Target, a DUF1871 domain-containing protein from Bacteroidales: MDKVSEDINHILAKWDPIGVGENIATDEYKGYIPMILHLLPNRQELMEYLENVLMNEMGLDYNSNNKNHLYDLQKICNSLIEIYQNHKK

Starting nanobody, numbered sequentially along the chain: EVQLVESGGRLVRTGGSLRLSCAASGDTSLIVRYGWFRQAPGKEREVVAEILSDGSSRWHADFVKGRFTISRDNAKNTVYLQMNSLKPEDTAVYYCAARERLGFSGFETHWGQGTQVTVSS

Predicted complex (target, then binder):
């Protein structure tokens, strides 16, 4: 796995929205990395994709009208965009 | 409420084997992960092994790899820890844990009461 994908995986595993725990999380979210890379750095498309993943693929009760849920996701998107921009050089 | 009851801890000789059981009861539909932890006197509790509730992934700490195996019987709602090649340093109280999802932003960890494993020279 290349360096940018490793950095993305670290963010996803630390976030761990399913709650599988740090020991399992390093392998749990790798399947989402290709689409994340495809959508970066477009914040709106990335947000929409990850909202869909949380609600429909993971089955979580994420609600974009809940300001705490939205803030949590926005922080993750900011981190992913920052990684992408740092690695474009 | 989820409740966990461990059993199977006892005195065994070095090199021996033992299987611990953790029976889960209550509404377990929101449990994401089960785990075995241990705590020796004067030490911090440490994770030994973890298994996702659907059985799709397992993890074992390096200090038990090759010797201990976590598994789950979905029909009996029971998690096991098979312990082989036991050493005196494996002596500890072993705890079963379950992580329950309360919603998008919350989890709760349920603990059993623990079962004593003692490995004699």
């Amino acid at each position: 796995m290349d360096k940018v994908s490793e950095d993305i995986n670290h963010i996803l595993a630390k976030w761990d929205p399913i709650g599988v725990g740090e020991n399992i999380a390093t392998d749990e979210y790798k399947g989402y990395i290709p689409m994340i890379l495809h959508l970066l750095p477009n914040r709106q498309e990335l947000m929409e994709y990850l909202e869909n993943v949380l609600m429909n693929e993971m089955g979580l009760d994420y609600n974009s009208n809940n300001k705490n849920h939205l803030y949590d996701l926005q922080k993750i998107c900011n981190s992913l965009i920052e990684i992408y921009q740092n690695h474009k050089k | 409420e989820v409740q966990l009851v461990e059993s199977g801890g006892r005195l065994v000789r070095t090199g021996g084997s033992l299987r611990l059981s953790c029976a889960a009861s209550g509404d377990t539909s929101l449990i994401v992960r089960y785990g075995w932890f241990r705590q020796a006197p004067g030490k911090e509790r440490e994770v030994v092994a973890e298994i996702l509730s659907d059985g799709s992934s397992r993890w074992h700490a390096d200090f038990v790899k090759g010797r201990f195996t976590i598994s789950r019987d979905n029909a009996k709602n029971t998690v096991y820890l098979q312990m082989n090649s036991l050493k005196p340093e494996d002596t500890a109280v072993y705890y079963c844990a379950a992580r329950e999802r309360l919603g998008f932003s919350g989890f709760e960890t349920h603990w059993g009461q623990g079962t004593q494993v003692t490995v004699s020279s």

All structures and effects on binding described here are computed, not measured.

## Design 1: position 105

Arginine in place of Ser105, in the binder's CDR3, is predicted to strengthen binding. Serine has no stable partner, whereas arginine forms a salt bridge with target Asp72, hydrogen-bonds to the Trp15 backbone and lies against both residues and Pro17. These gains appear to outweigh binder Arg101's reduced contact with target Pro17 and Ile18. This design becomes the baseline.

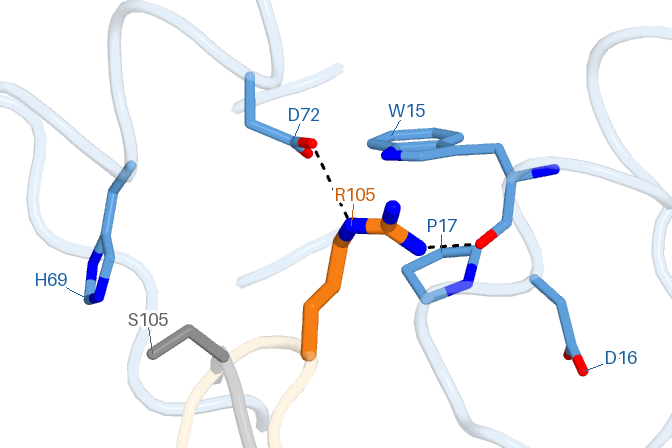
Arginine (orange) in place of Ser105 (gray), with target residues including Trp15, Pro17 and Asp72 in blue. The close-ups each come from a single predicted structure, whose polar contacts are dashed; the discussion ignores those that don't recur across predictions.

## Design 2: position 107

With lysine in place of Phe107 in CDR3, the design scores far below the baseline. The phenyl ring rests on target Ile18 and Gly19, while lysine finds no lasting contact, and other binder residues lose their packing on Pro17, Gly19 and Val20. A flexible, charged chain probably suits this nonpolar target loop poorly.

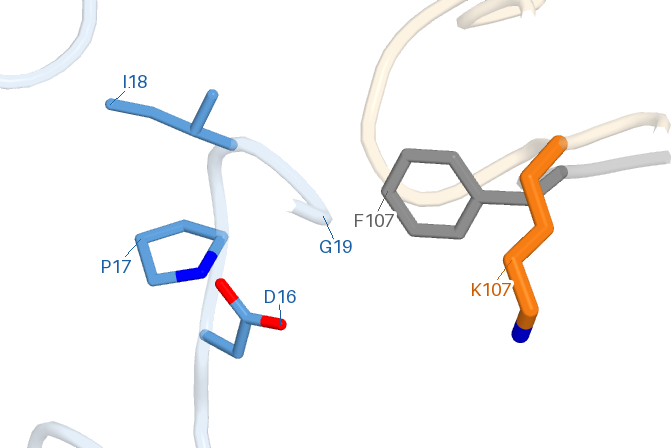
Lysine in place of Phe107, beside target Asp16 through Gly19.

## Design 3: positions 33 and 107

Lysine in place of Arg33 in CDR1, with isoleucine in place of Phe107, ranks much lower. Lys33 preserves the hydrogen bond to the target's Val20 backbone, but Ile107 loses Ile18 and only grazes Gly19. Packing elsewhere on that loop also thins. The missing ring is the likelier cause, although neither edit is tested alone.

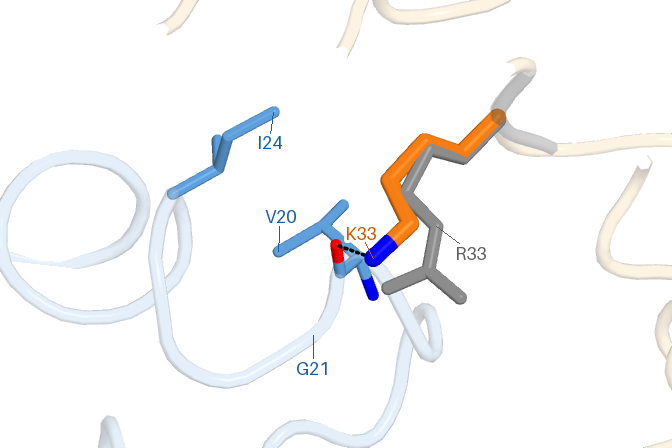
Lysine in place of Arg33, near target Val20, Gly21 and Ile24.

## Design 4: position 105

Glycine in place of Arg105 is predicted to weaken binding. Without a side chain, the position gives up its salt bridge to target Asp72, its hydrogen bond to Trp15 and all its packing, which supports the view that these interactions contribute.

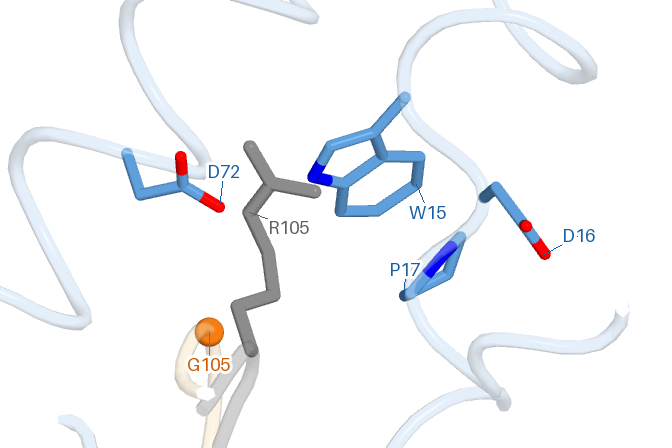
Glycine in place of Arg105, with target Trp15, Pro17 and Asp72.

## Design 5: position 52

Methionine in place of Leu52, in CDR2, is predicted to be very harmful. Both side chains sit against target Val20 and Ile24, so the contacts do not explain the drop. Branched leucine may fit this patch more snugly than the more flexible methionine.

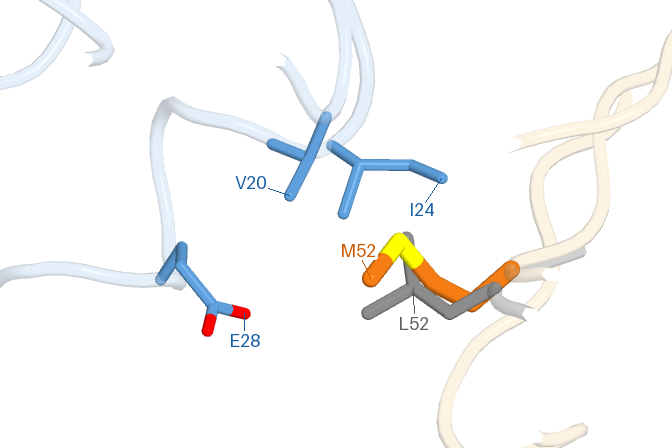
Methionine in place of Leu52, near target Val20, Ile24 and Glu28.

## Design 6: positions 32 and 52

Combining tyrosine in place of Val32, in CDR1, with phenylalanine in place of Leu52 is predicted to diminish binding sharply. In the baseline, Val32 meets target Ile18 and Val20, and Leu52 meets Val20 and Ile24. Neither new ring can be placed reliably, so crowding is plausible but unconfirmed.

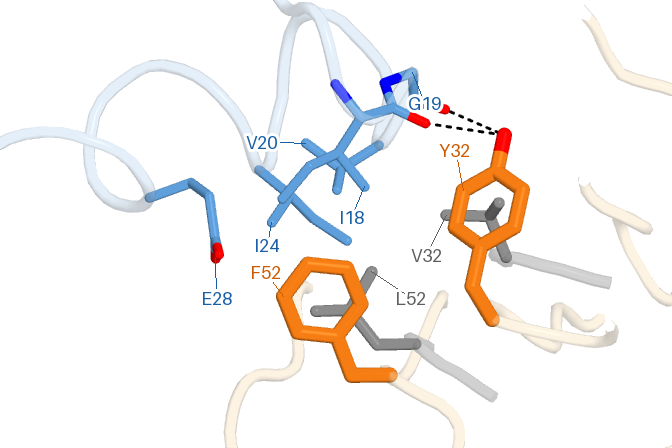
Tyrosine in place of Val32 and phenylalanine in place of Leu52, with target Ile18, Val20 and Ile24.

## Design 7: positions 106 and 109

Glutamates in place of Gly106 and Thr109, both in CDR3, are predicted to boost binding. Neither position steadily touches the target before or after, leaving the gain unexplained by contacts. Altered loop conformation or charge balance could be responsible, through either edit or both. The pair joins Arg105 in the new baseline.

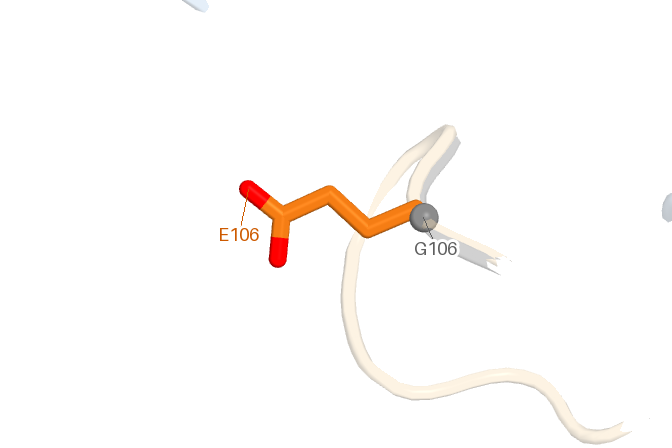
Glutamate in place of Gly106, with no target residue near enough to show.

## Design 8: positions 55 and 58

Serine in place of Gly55 and lysine in place of Arg58 are together predicted to be harmless, ranking about level with the baseline. These CDR2 positions make no persistent target contact in either design, which may explain their tolerance. The edits are not carried forward.

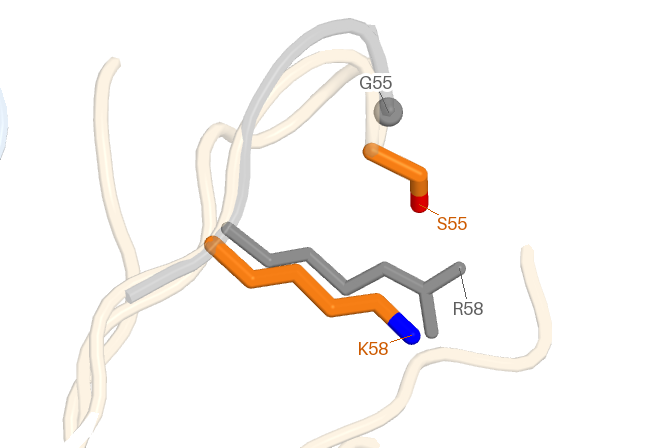
Serine in place of Gly55 and lysine in place of Arg58, with no target residue close enough to appear.

## Design 9: position 57

Threonine in place of Ser57, in CDR2, leaves the ranking essentially unchanged. Serine only brushes target Ile24, whereas threonine, with its extra methyl group, settles against it. The added contact brings no evident advantage, and the baseline keeps serine.

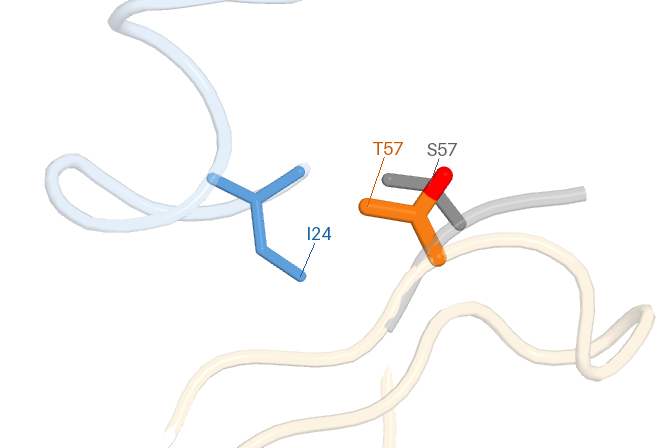
Threonine in place of Ser57, beside target Ile24.

## Design 10: position 107

Proline in place of Phe107 ranks far lower than the baseline. The position loses its hold on target Ile18 and Gly19, and binder Arg105 slips off target Pro17. New contacts between binder Phe104 and target Asp61 do not compensate. Proline probably lacks the phenyl ring's reach and may also reshape CDR3.

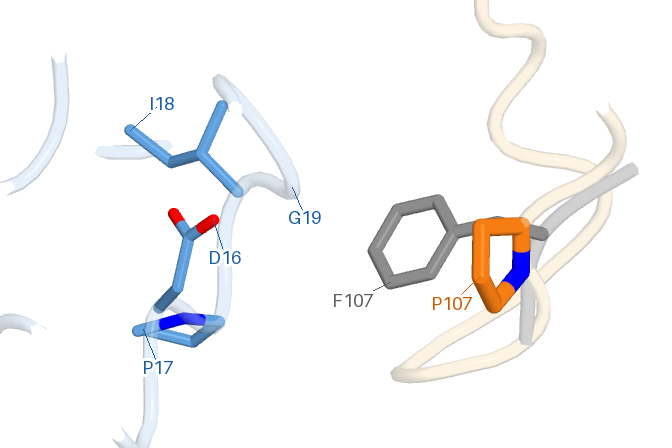
Proline in place of Phe107, alongside target Asp16 through Gly19.

## Design 11: positions 104 and 107

Methionine in place of Phe104 and histidine in place of Phe107, both in CDR3, are predicted to weaken binding greatly. Phe104 nestles among target Leu54, Leu60, Tyr62, His69 and Asp72; methionine loses Leu60, though its backbone hydrogen-bonds to Asp61. His107 stays on target Gly19 but trades packing on Ile18 for a hydrogen bond to its backbone, while binder Arg101 loses its own bond there. Polar contacts seem a poor exchange for nonpolar packing, but each edit's share is unknown.

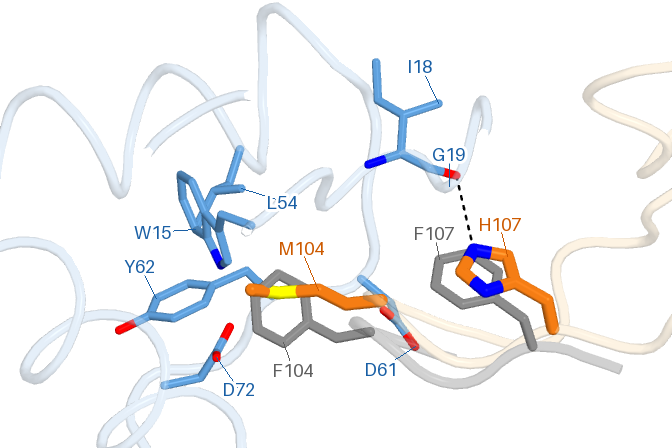
Methionine in place of Phe104 and histidine in place of Phe107, with target Ile18, Gly19, Leu54, Asp61 and Tyr62.

## Design 12: positions 32 and 105

With tyrosine in place of Val32 and leucine in place of Arg105, the design scores far below the baseline. Valine covers target Ile18, Gly19 and Val20, whereas tyrosine merely skims the first two. Leucine retains packing on target Trp15, Pro17 and Asp72 but cannot supply arginine's hydrogen bond or salt bridge. Both losses may contribute.

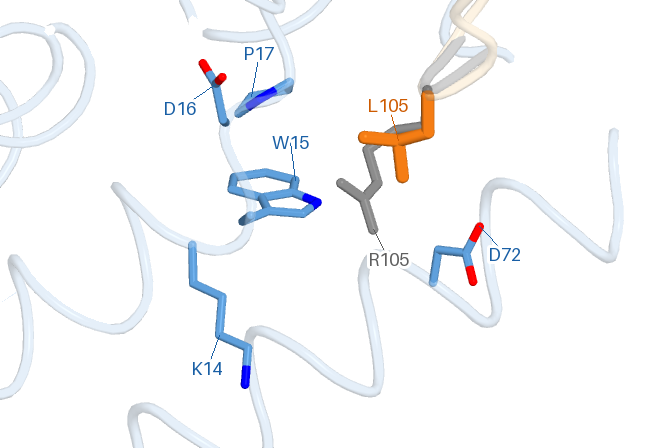
Leucine in place of Arg105, near target Trp15, Pro17 and Asp72.

## Design 13: positions 52 and 104

Aspartate in place of Leu52, paired with valine in place of Phe104, is predicted to be highly harmful. Asp52 abandons the packing on target Val20 and Ile24 and brings a negative charge near Glu28, where repulsion is likely. The smaller Val104 touches target Asp61, Tyr62 and His69 but no longer reaches Leu54, Leu60 or Asp72. Two hydrophobic patches are thus disturbed at once.

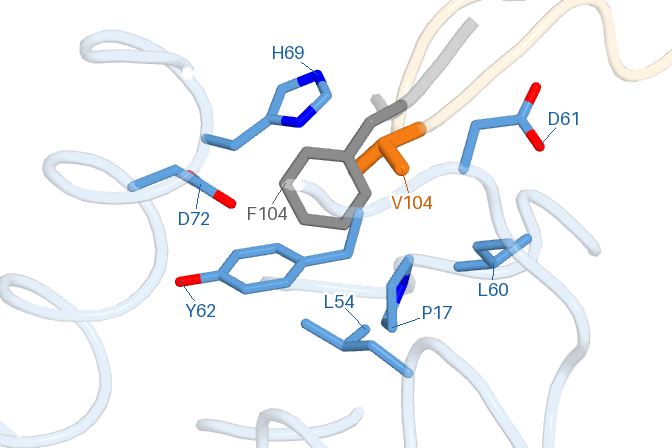
Valine in place of Phe104, with target Leu54, Leu60, Tyr62 and His69.

## Design 14: position 104

Serine in place of Phe104 is predicted to diminish binding severely. Of the ring's target partners only His69 remains, and binder Val32 and Arg105 also lose some packing. This single edit suggests that the largely hydrophobic site needs a bulky, nonpolar occupant.

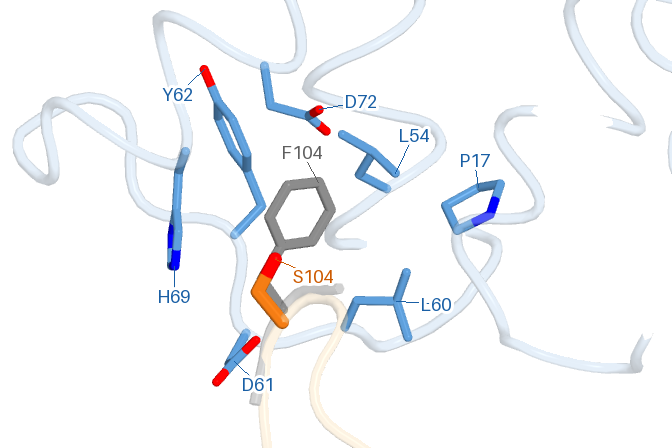
Serine in place of Phe104, with target Leu54, Leu60, Tyr62 and His69.

## Design 15: positions 50 and 105

A design with glycine in place of Glu50, in CDR2, and serine in place of Arg105 ranks much lower. Gly50 forfeits the hydrogen bond to target Asn23 and scarcely reaches Ile24. Ser105 reduces arginine's network to a faint touch on target Asp72. Design 1 already favors arginine over serine, so the separate cost of losing Glu50 is uncertain.

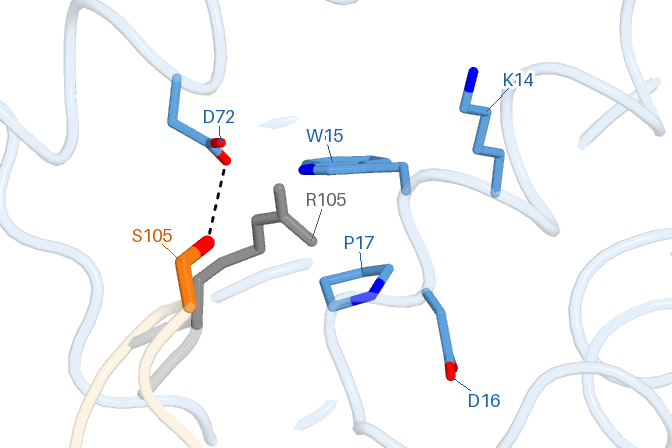
Serine in place of Arg105, near target Trp15, Pro17 and Asp72.

## Design 16: positions 105 and 107

Leucines in place of Arg105 and Phe107 score below the baseline. Leu105 lies against target His69 and Asp72 without arginine's polar bonds, and Leu107 keeps target Gly19 but loses Ile18. The drop is milder than in other designs lacking Phe107, perhaps because some packing survives and binder Glu50 and Phe104 gain contacts with target Ile24 and Asp61, respectively.

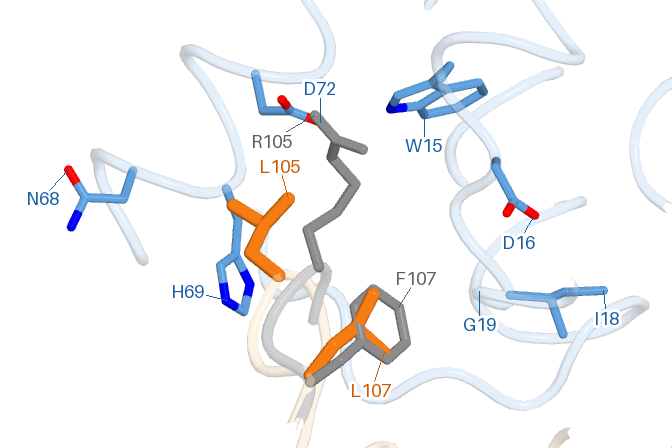
Leucines in place of Arg105 and Phe107, with target Ile18, Gly19, His69 and Asp72.

## Design 17: position 105

Tyrosine in place of Arg105 is predicted to weaken binding greatly. It reproduces the hydrogen bond to target Trp15 and the packing on Trp15, Pro17 and Asp72, but not the salt bridge. Charge probably matters, yet glycine also lacks it and costs less against its own baseline, so the rigid ring may carry a further penalty that the contacts do not reveal.

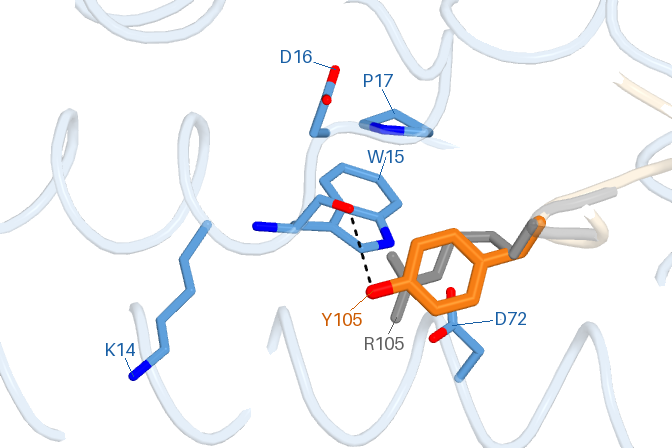
Tyrosine in place of Arg105, beside target Trp15, Pro17 and Asp72.

## Final design and target preferences

Design 7 is the best overall and ranks far higher than the start. It carries arginine in place of Ser105 and glutamates in place of Gly106 and Thr109.

Final sequence: EVQLVESGGRLVRTGGSLRLSCAASGDTSLIVRYGWFRQAPGKEREVVAEILSDGSSRWHADFVKGRFTISRDNAKNTVYLQMNSLKPEDTAVYYCAARERLGFREFEEHWGQGTQVTVSS

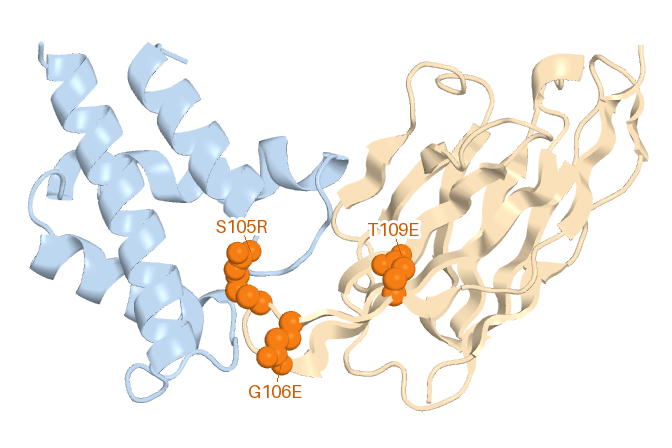
The final complex, with the target pale blue, the binder pale orange and side chains that differ from the start as orange spheres.

The predictions favor a binder anchored through CDR3. Phenylalanine at 104 fills the site lined by target Leu54, Leu60 and Tyr62, and phenylalanine at 107 covers target Ile18 and Gly19. At 105, a long, positively charged arginine links target Asp72 and the Trp15 backbone. Glutamates at 106 and 109 are favored as a pair, without steady contacts of their own.

Around this core, the models favor branched aliphatic side chains near target Val20: leucine at 52 and, on evidence from combined edits only, valine at 32. Binder Glu50 and Trp59 engage target Asn23, while binder Arg99 and Arg101 help hold target Gly19 and Ile18, though none is tested alone. Positions 55, 57 and 58 tolerate the modest edits tried.

The predictions argue against replacing either phenylalanine, removing the charge at 105, or putting methionine at 52. With less certainty, they also disfavor aromatic rings at 32 and 52 and an acidic side chain near target Glu28.